The target is the addiction module toxin RelE from an unclassified Candidatus Omnitrophota bacterium.

Target sequence: MRYQLVFTSRAKKDLNRLPASLLDRFTKAFEQIARDPYCGKALKGELHNLFSYRMGDYRIIYQIEKNKVTVIVLKIGHRKDVYK

Starting nanobody, numbered sequentially along the chain: QVQLQESGGGLVQAGGSLRLSCAASGNTSVIISMGWYRQAPGKEREFVAAISISDTTKYADSVKGRFTISRDNAKNTVYLQMNSLKPEDTAVYYCASNPRRYWGQGTQVTVSS

Computed backbone of the complex, before any changes:
């Protein structure tokens, strides 16, 4: 079953800041998350209920809305910055 | 999979206008950019215009001021308004997304002198 992706205003801003050379790799990541959003790592502590998909030094942080078959992409960034 | 379908191409006299459309279907929620490329006979495919998920636009220098890209998110469709057309604009125009991952089949634009 394929999930629909929805990007928050923050995630859209994050996408605009990414190097253009990485957009194909991010597209593959979004396709995989849409096919199986549980492929990402479940986060713990304050970030419970969120997931992180690793793409090199970058992370895609998202929430799964199972009842709506929807993934909400919350933010995207370099691993050093994205959890702040 | 994402499918892209162009329409609106044709024959037009120099100085005229055309509006191209590109409709996306399939797994469209993964689309983060859409744009236009063109290829004239014997030449490499070149960038024309693009619009991002946040509506930021970019244009090739050769078309700035003459072409305008826009998007209707409710219809998953982008448009290319082409004004002040020149014979040098003659090409097959391709819609693409993310930015070169998904492609349409192309639509012919021919500008006669």
């Amino acid at each position: 079953m394929r999930y629909q992706l929805v990007f928050t205003s923050r995630a859209k801003k994050d996408l605009n800041r990414l190097p253009a050379s990485l957009l194909d790799r991010f597209t593959k990541a979004f396709e995989q998350i849409a096919r199986d959003p549980y492929c990402g790592k479940a986060l713990k502590g304050e970030l419970h209920n969120l997931f992180s998909y690793r793409m090199g030094d970058y992370r895609i942080i998202y929430q799964i809305e199972k009842n709506k078959v929807t993934v909400i992409v919350l933010k995207i960034g370099h691993r050093k910055d994205v959890y702040k | 999979q994402v499918q892209l379908q162009e329409s609106g191409g044709g024959l037009v006299q120099a100085g005229g206008s055309l509006r191209l459309s590109c409709a996306a279907s399939g797994n469209t929620s993964v689309i983060i950019s859409m744009g236009w490329y063109r290829q004239a006979p014997g030449k490499e495919r070149e960038f024309v215009a693009a619009i991002s998920i946040s509506d930021t636009t970019k244009y090739a220098d050769s078309v700035k001021g003459r072409f305008t890209i826009s998007r209707d998110n409710a219809k998953n469709t982008v448009y290319l308004q082409m004004n002040s057309l020149k014979p040098e604009d003659t090409a097959v125009y391709y819609c693409a997304s993310n930015p070169r991952r998904y492609w349409g089949q192309g639509t012919q634009v021919t500008v006669s002198s």

Every structure and outcome described here is a computational prediction, and no binding has been measured.

## Candidate 1: position 53

The mutation Ile53→Met, in the nanobody's CDR2, is predicted to be deleterious. Both side chains pack against target Phe7 and Lys12, so the direct contacts do not explain the drop, although flexible methionine may cost more to hold in place than branched isoleucine. Elsewhere, binder Asn27 loses its hydrogen bond to target Arg2. The starting design remains the parent sequence, the best so far and the basis for the next candidate.

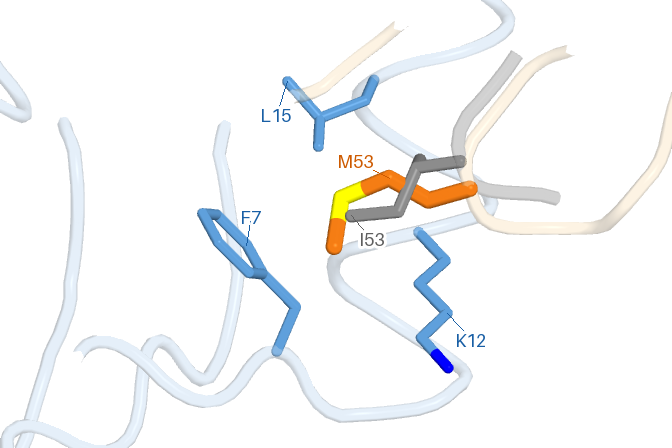
Ile53→Met near target Phe7, Lys12 and Leu15, with the old side chain in gray, the new one in orange and target residues in blue. Dashes in these pictures mark polar contacts in a single prediction; some don't hold up in repeat predictions, and the text doesn't count them.

## Candidate 2: positions 30 and 53

Val30→Arg/Ile53→Lys underperforms in silico by a wide margin. In the parent sequence, Val30 of CDR1 rests against target Phe30 and Glu31, and Ile53 against Phe7 and Lys12. With both replaced, the nanobody has no reliable placement on the target. Long, charged side chains probably suit these aromatic neighbors poorly, and Lys53 could also repel Lys12, but neither mutation can be blamed individually.

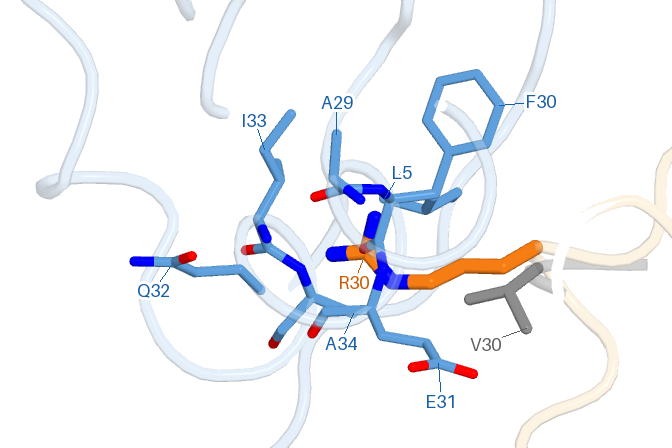
Val30→Arg, laid onto the earlier design's pose, near target Leu5 and residues Ala29 through Ala34.

## Candidate 3: position 29

Ser29→Thr, in CDR1, is predicted to be deleterious. Serine lies against Gln4 and Leu5 in a target strand and hydrogen-bonds to the Leu5 backbone. Threonine keeps these interactions, while the bond between binder Asn27 and target Arg2 again disappears. The extra methyl group may be awkward so close to the strand, though the contacts at position 29 show no difference. Serine stays.

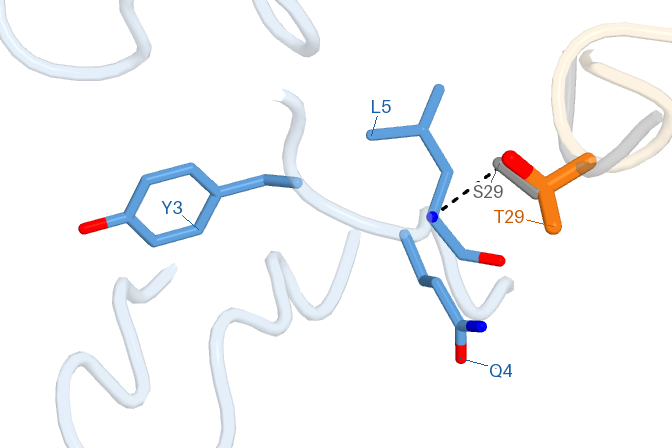
Ser29→Thr beside target Tyr3, Gln4 and Leu5.

## Candidate 4: position 54

Ser54→Ala, in CDR2, outperforms the parent sequence in silico. Serine forms a hydrogen bond to target Asn16, whereas alanine packs against both Asn16 and Lys12. An exposed hydrogen bond often gains little over bonding to water, so a small nonpolar contact may be worth more here. The bond from binder Asn27 to target Arg2 is lost in this candidate too, which makes its loss a weak explanation for the earlier setbacks. Ala54 is carried forward.

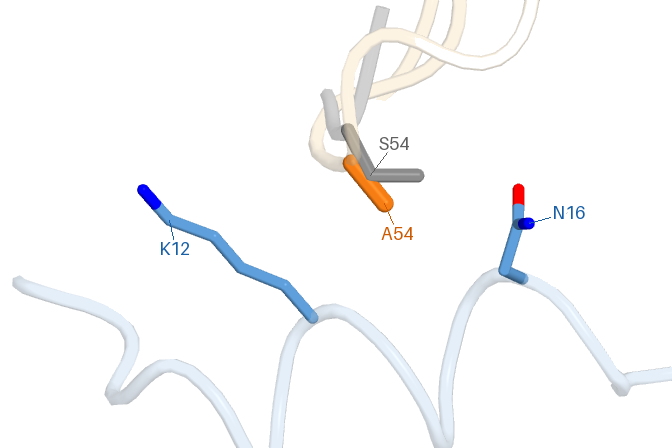
Ser54→Ala beside target Lys12 and Asn16.

## Candidate 5: positions 27 and 102

Asn27→Gln/Tyr102→Leu is predicted to be strongly deleterious. In the parent sequence, Asn27 of CDR1 touches target Arg2, while Tyr102 of CDR3 packs against Thr27 and hydrogen-bonds to Glu31 on a target helix. The double mutant finds no dependable binding mode. Leucine cannot make tyrosine's hydrogen bond, and glutamine's extra length may disturb CDR1, but the two effects cannot be separated.

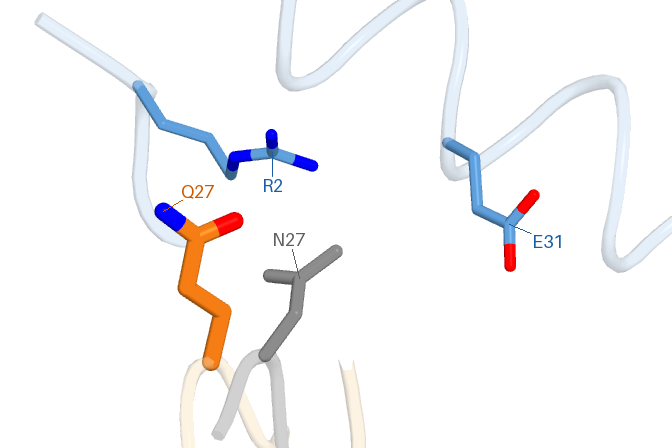
Asn27→Gln, laid onto the earlier design's pose, with target Arg2 and Glu31.

## Candidate 6: position 99

In CDR3, Pro99→Leu underperforms in silico. Leucine retains proline's contact with target Leu23, but two others fall away: binder Ala54 with target Asn16, and binder Tyr102 with target Thr27. Proline restricts the backbone, so it may help position the loop in a way that leucine cannot. The parent sequence keeps Pro99.

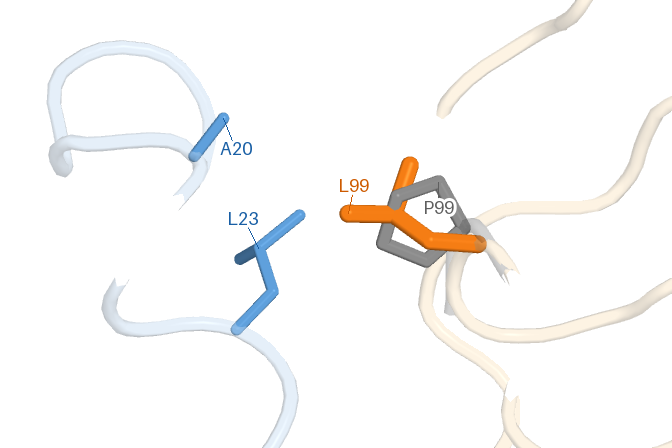
Pro99→Leu near target Ala20 and Leu23.

## Candidate 7: position 101

The CDR3 charge reversal Arg101→Asp is predicted to be highly deleterious. Arginine forms salt bridges with target Asp24 and Glu31 and packs along Thr27 and Lys28, albeit close to the positive charge of that lysine. With aspartate, the complex cannot be modelled with confidence. A short, acidic side chain presumably gives up much of the packing while facing two negative charges.

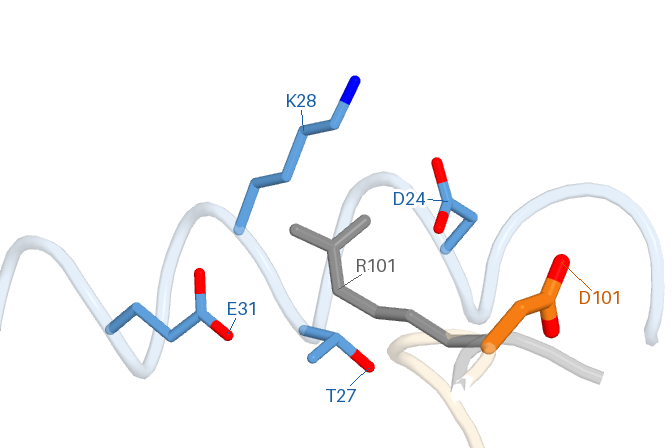
Arg101→Asp, laid onto the earlier design's pose, near target Asp24, Thr27, Lys28 and Glu31.

## Candidate 8: position 101

Arg101→Tyr is predicted to be beneficial. The salt bridges go, but tyrosine lies across target Asp24, Thr27 and Lys28 and hydrogen-bonds to Glu31. It also removes the like-charge pairing with Lys28. A positive charge is therefore dispensable here: this helix face carries both charges, and a broad, neutral ring may cover it without repelling either. Tyr101 joins Ala54 in the parent sequence.

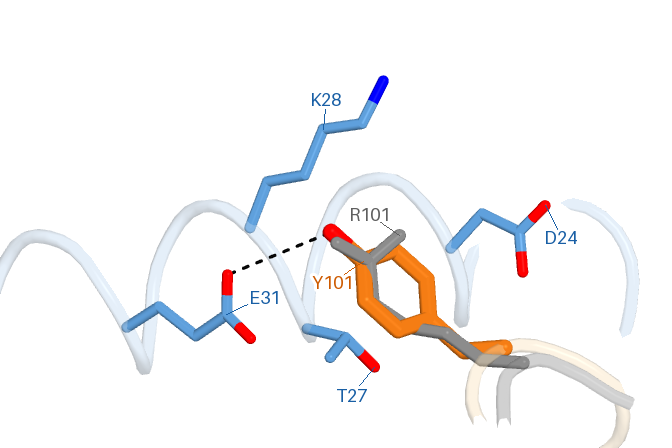
Arg101→Tyr with target Asp24, Thr27, Lys28 and Glu31.

## Candidate 9: position 30

Val30→Ile is predicted to be neutral. Isoleucine meets the same target residues as valine, Phe30 and Glu31. The site appears to have room for one more carbon without rewarding it, and the parent sequence retains valine.

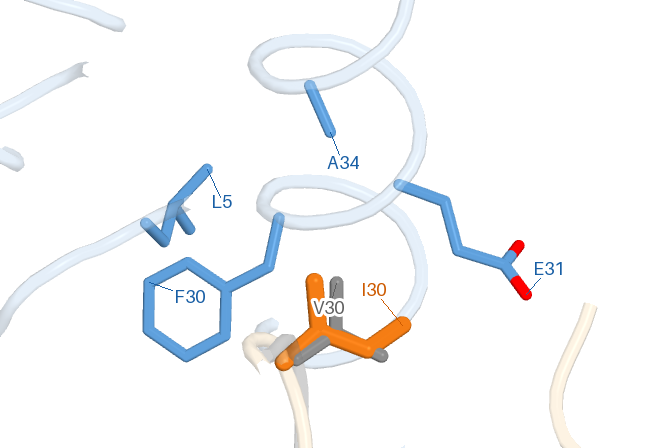
Val30→Ile near target Leu5, Phe30, Glu31 and Ala34.

## Candidate 10: position 100

Arg100→Lys performs about as well as the parent sequence in silico. Although this position lies in CDR3 between two interface residues, neither arginine nor lysine makes a persistent contact with the target. A swap that preserves charge away from the contact surface would be expected to matter little, and it is not adopted.

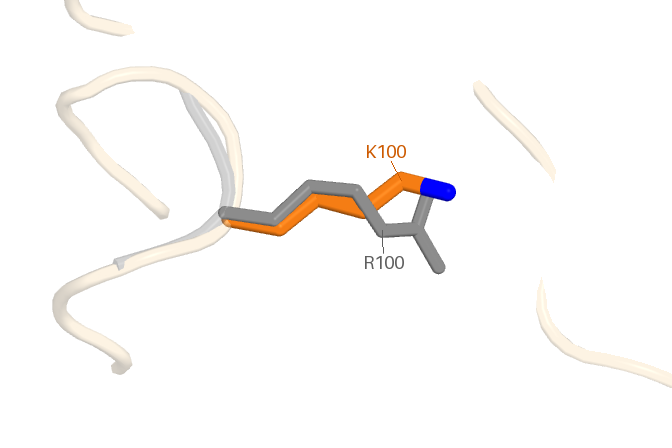
Arg100→Lys, with no target residue close enough to be drawn.

## Candidate 11: position 101

Tyr101→Gly underperforms severely in silico, leaving the nanobody's placement uncertain. Glycine has no side chain to cover target Asp24, Thr27 and Lys28 or to reach Glu31, and it may also loosen CDR3. Taken with arginine, aspartate and tyrosine, this suggests that the position needs a large side chain able to lie along the helix. Merely removing the charge is not enough.

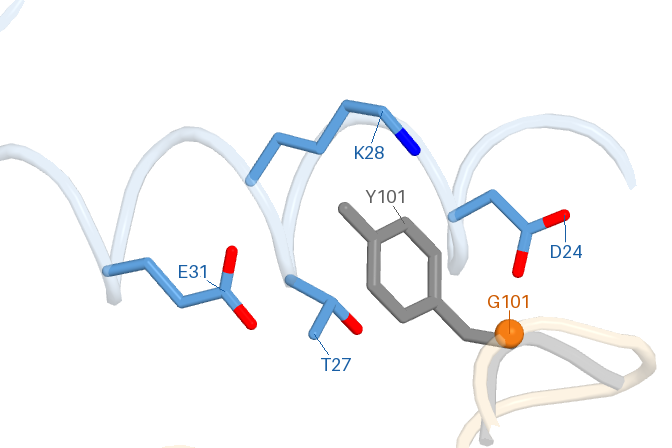
Tyr101→Gly near target Asp24, Thr27, Lys28 and Glu31.

## Candidate 12: position 29

Ser29→Ile is predicted to be strongly deleterious. Serine's close fit against target Gln4 and Leu5 gives way to a complex with no well-defined arrangement. Isoleucine is branched like threonine, but it is larger and has no hydroxyl to offer the Leu5 backbone. Crowding and the missing polar group could both contribute to its much poorer result.

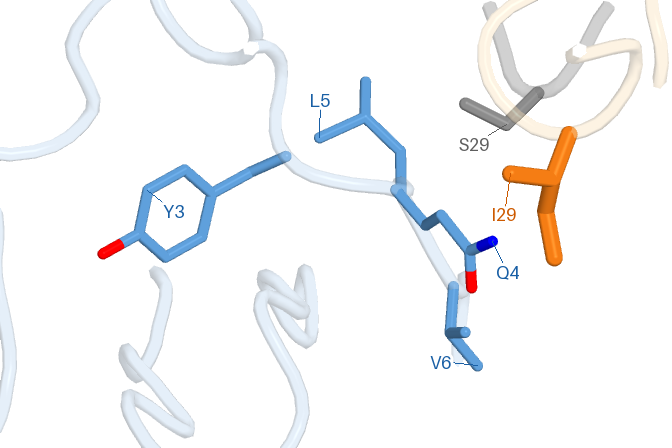
Ser29→Ile beside target Tyr3, Gln4, Leu5 and Val6.

## Candidate 13: positions 30 and 32

The CDR1 pair Val30→Ile/Ile32→Thr outperforms the parent sequence in silico. Ile30 keeps valine's contacts with target Phe30 and Glu31. At position 32, isoleucine touches target Phe7, Leu15 and Phe30, while threonine keeps Leu15 and Phe30 but no longer reaches Phe7.

Because Val30→Ile alone is neutral in the same background, the gain probably comes from Thr32, either by itself or in cooperation with Ile30. The contacts do not explain why a smaller, more polar residue is favored at this hydrophobic patch, though it might let the loop settle more comfortably. Both mutations enter the parent sequence.

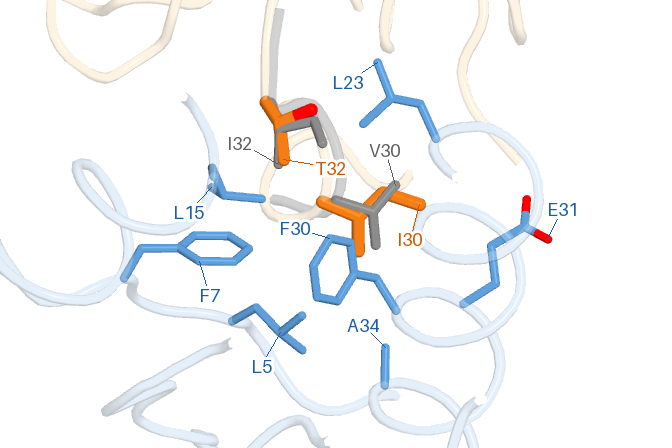
Val30→Ile/Ile32→Thr near target Leu5, Phe7, Leu15, Leu23, Phe30, Glu31 and Ala34.

## Candidate 14: positions 26 and 29

Gly26→Leu/Ser29→Gly falls far below the parent sequence in silico, and no trustworthy complex emerges. Binder Gly26 only grazes target Arg2, but glycine can adopt backbone angles that leucine disfavors. Gly29, meanwhile, lacks the side chain with which serine engages the target strand at Gln4 and Leu5. Either mutation could upset CDR1, so this pair does not show how Gly29 would fare alone.

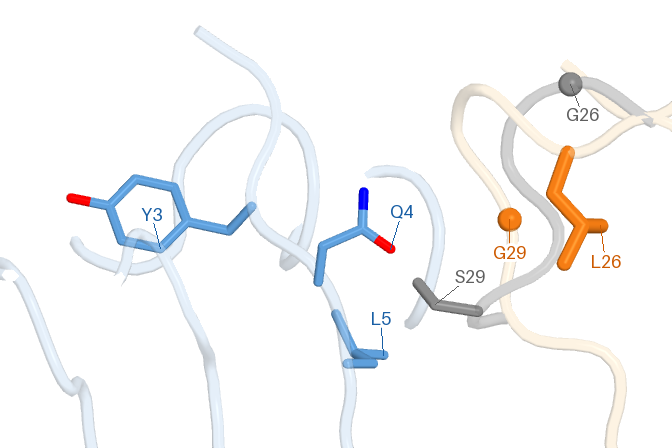
Gly26→Leu/Ser29→Gly, laid onto the earlier design's pose, near target Tyr3, Gln4 and Leu5.

## Candidate 15: position 29

Ser29→Leu is predicted to be highly deleterious. Where serine nestles against target Gln4 and bonds to the Leu5 backbone, leucine yields no convincing docked structure. It branches farther from the backbone than isoleucine does, yet also fares very poorly. The likely problem is thus bulk or the absent hydroxyl, more than the position of the branch.

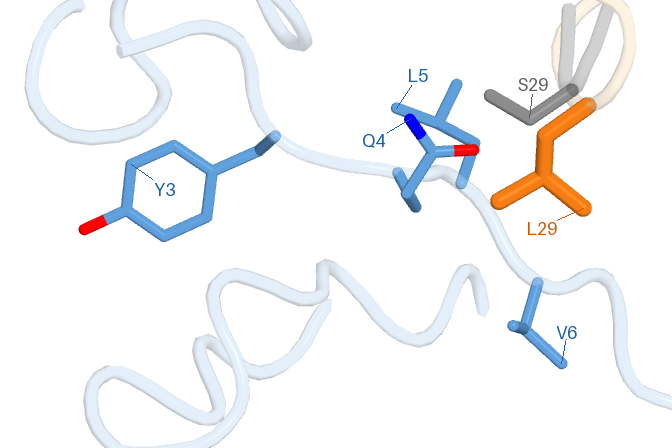
Ser29→Leu, laid onto the earlier design's pose, beside target Tyr3, Gln4, Leu5 and Val6.

## Candidate 16: position 29

Ser29→Tyr also underperforms heavily in silico, with the binding geometry unresolved. Tyrosine has a hydroxyl, but it sits at the far end of a large ring and is unlikely to reproduce serine's bond to the target Leu5 backbone. Together, the substitutions here suggest a tight space that calls for a short polar side chain. Ser29 is retained.

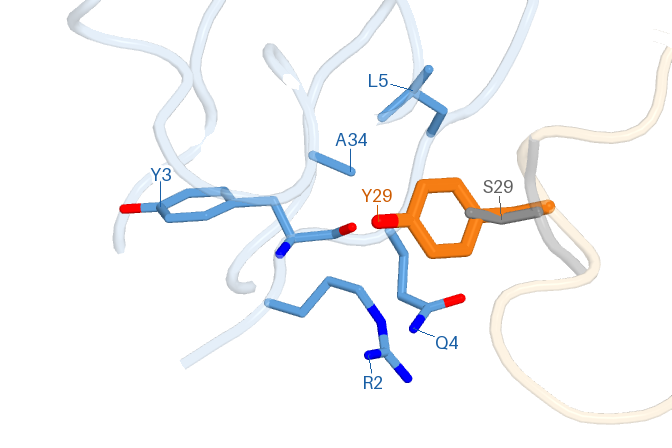
Ser29→Tyr, laid onto the earlier design's pose, near target Arg2, Tyr3, Gln4, Leu5 and Ala34.

## The resulting design

The best design overall is candidate 13, which carries Val30→Ile/Ile32→Thr/Ser54→Ala/Arg101→Tyr. It far outperforms the starting nanobody in silico, and its interface is predicted with confidence.

Final sequence: QVQLQESGGGLVQAGGSLRLSCAASGNTSIITSMGWYRQAPGKEREFVAAISIADTTKYADSVKGRFTISRDNAKNTVYLQMNSLKPEDTAVYYCASNPRYYWGQGTQVTVSS

Some contacts have shifted along the way. Binder Ala54 now packs only against target Lys12, and binder Thr56 supplies a hydrogen bond to Asn16. Tyr101 keeps its packing but no longer bonds to target Glu31, which remains paired with Tyr102.

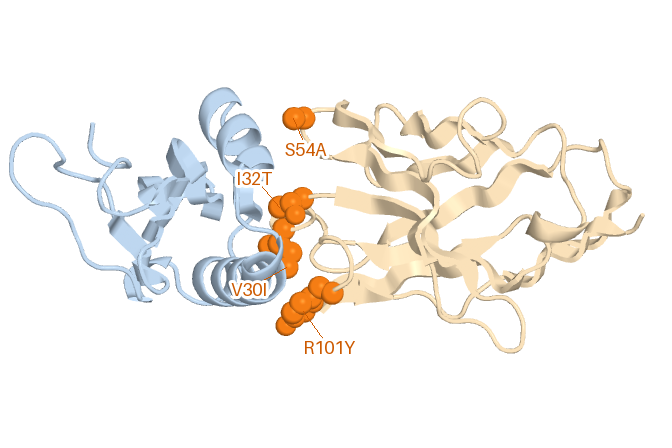
The whole final complex, with the target in pale blue, the binder in pale orange and the side chains that differ from the start as orange spheres.

## What the target wants from a binder

Against the target strand at Gln4 and Leu5, the predictions favor serine at binder position 29, small enough to approach and able to hydrogen-bond to the backbone. Around target Phe7, Lys12, Leu15 and Phe30, they favor compact side chains: valine or isoleucine at 30, threonine at 32 (tested only with Ile30), isoleucine at 53 and alanine at 54.

Along the target helix from Leu23 to Glu31, they favor proline at binder position 99 and a broad, neutral tyrosine at 101. Asn98 and Tyr102 provide hydrogen bonds to target Thr27 and Glu31, respectively, though neither is tested alone. Position 100 makes no lasting contact and accepts arginine or lysine.

The predictions argue against added bulk at 29, aspartate or glycine at 101, leucine at 99, methionine at 53, and positive charges introduced together at 30 and 53. Overall, they suggest that a close fit matters more on this surface than preserving every hydrogen bond or salt bridge.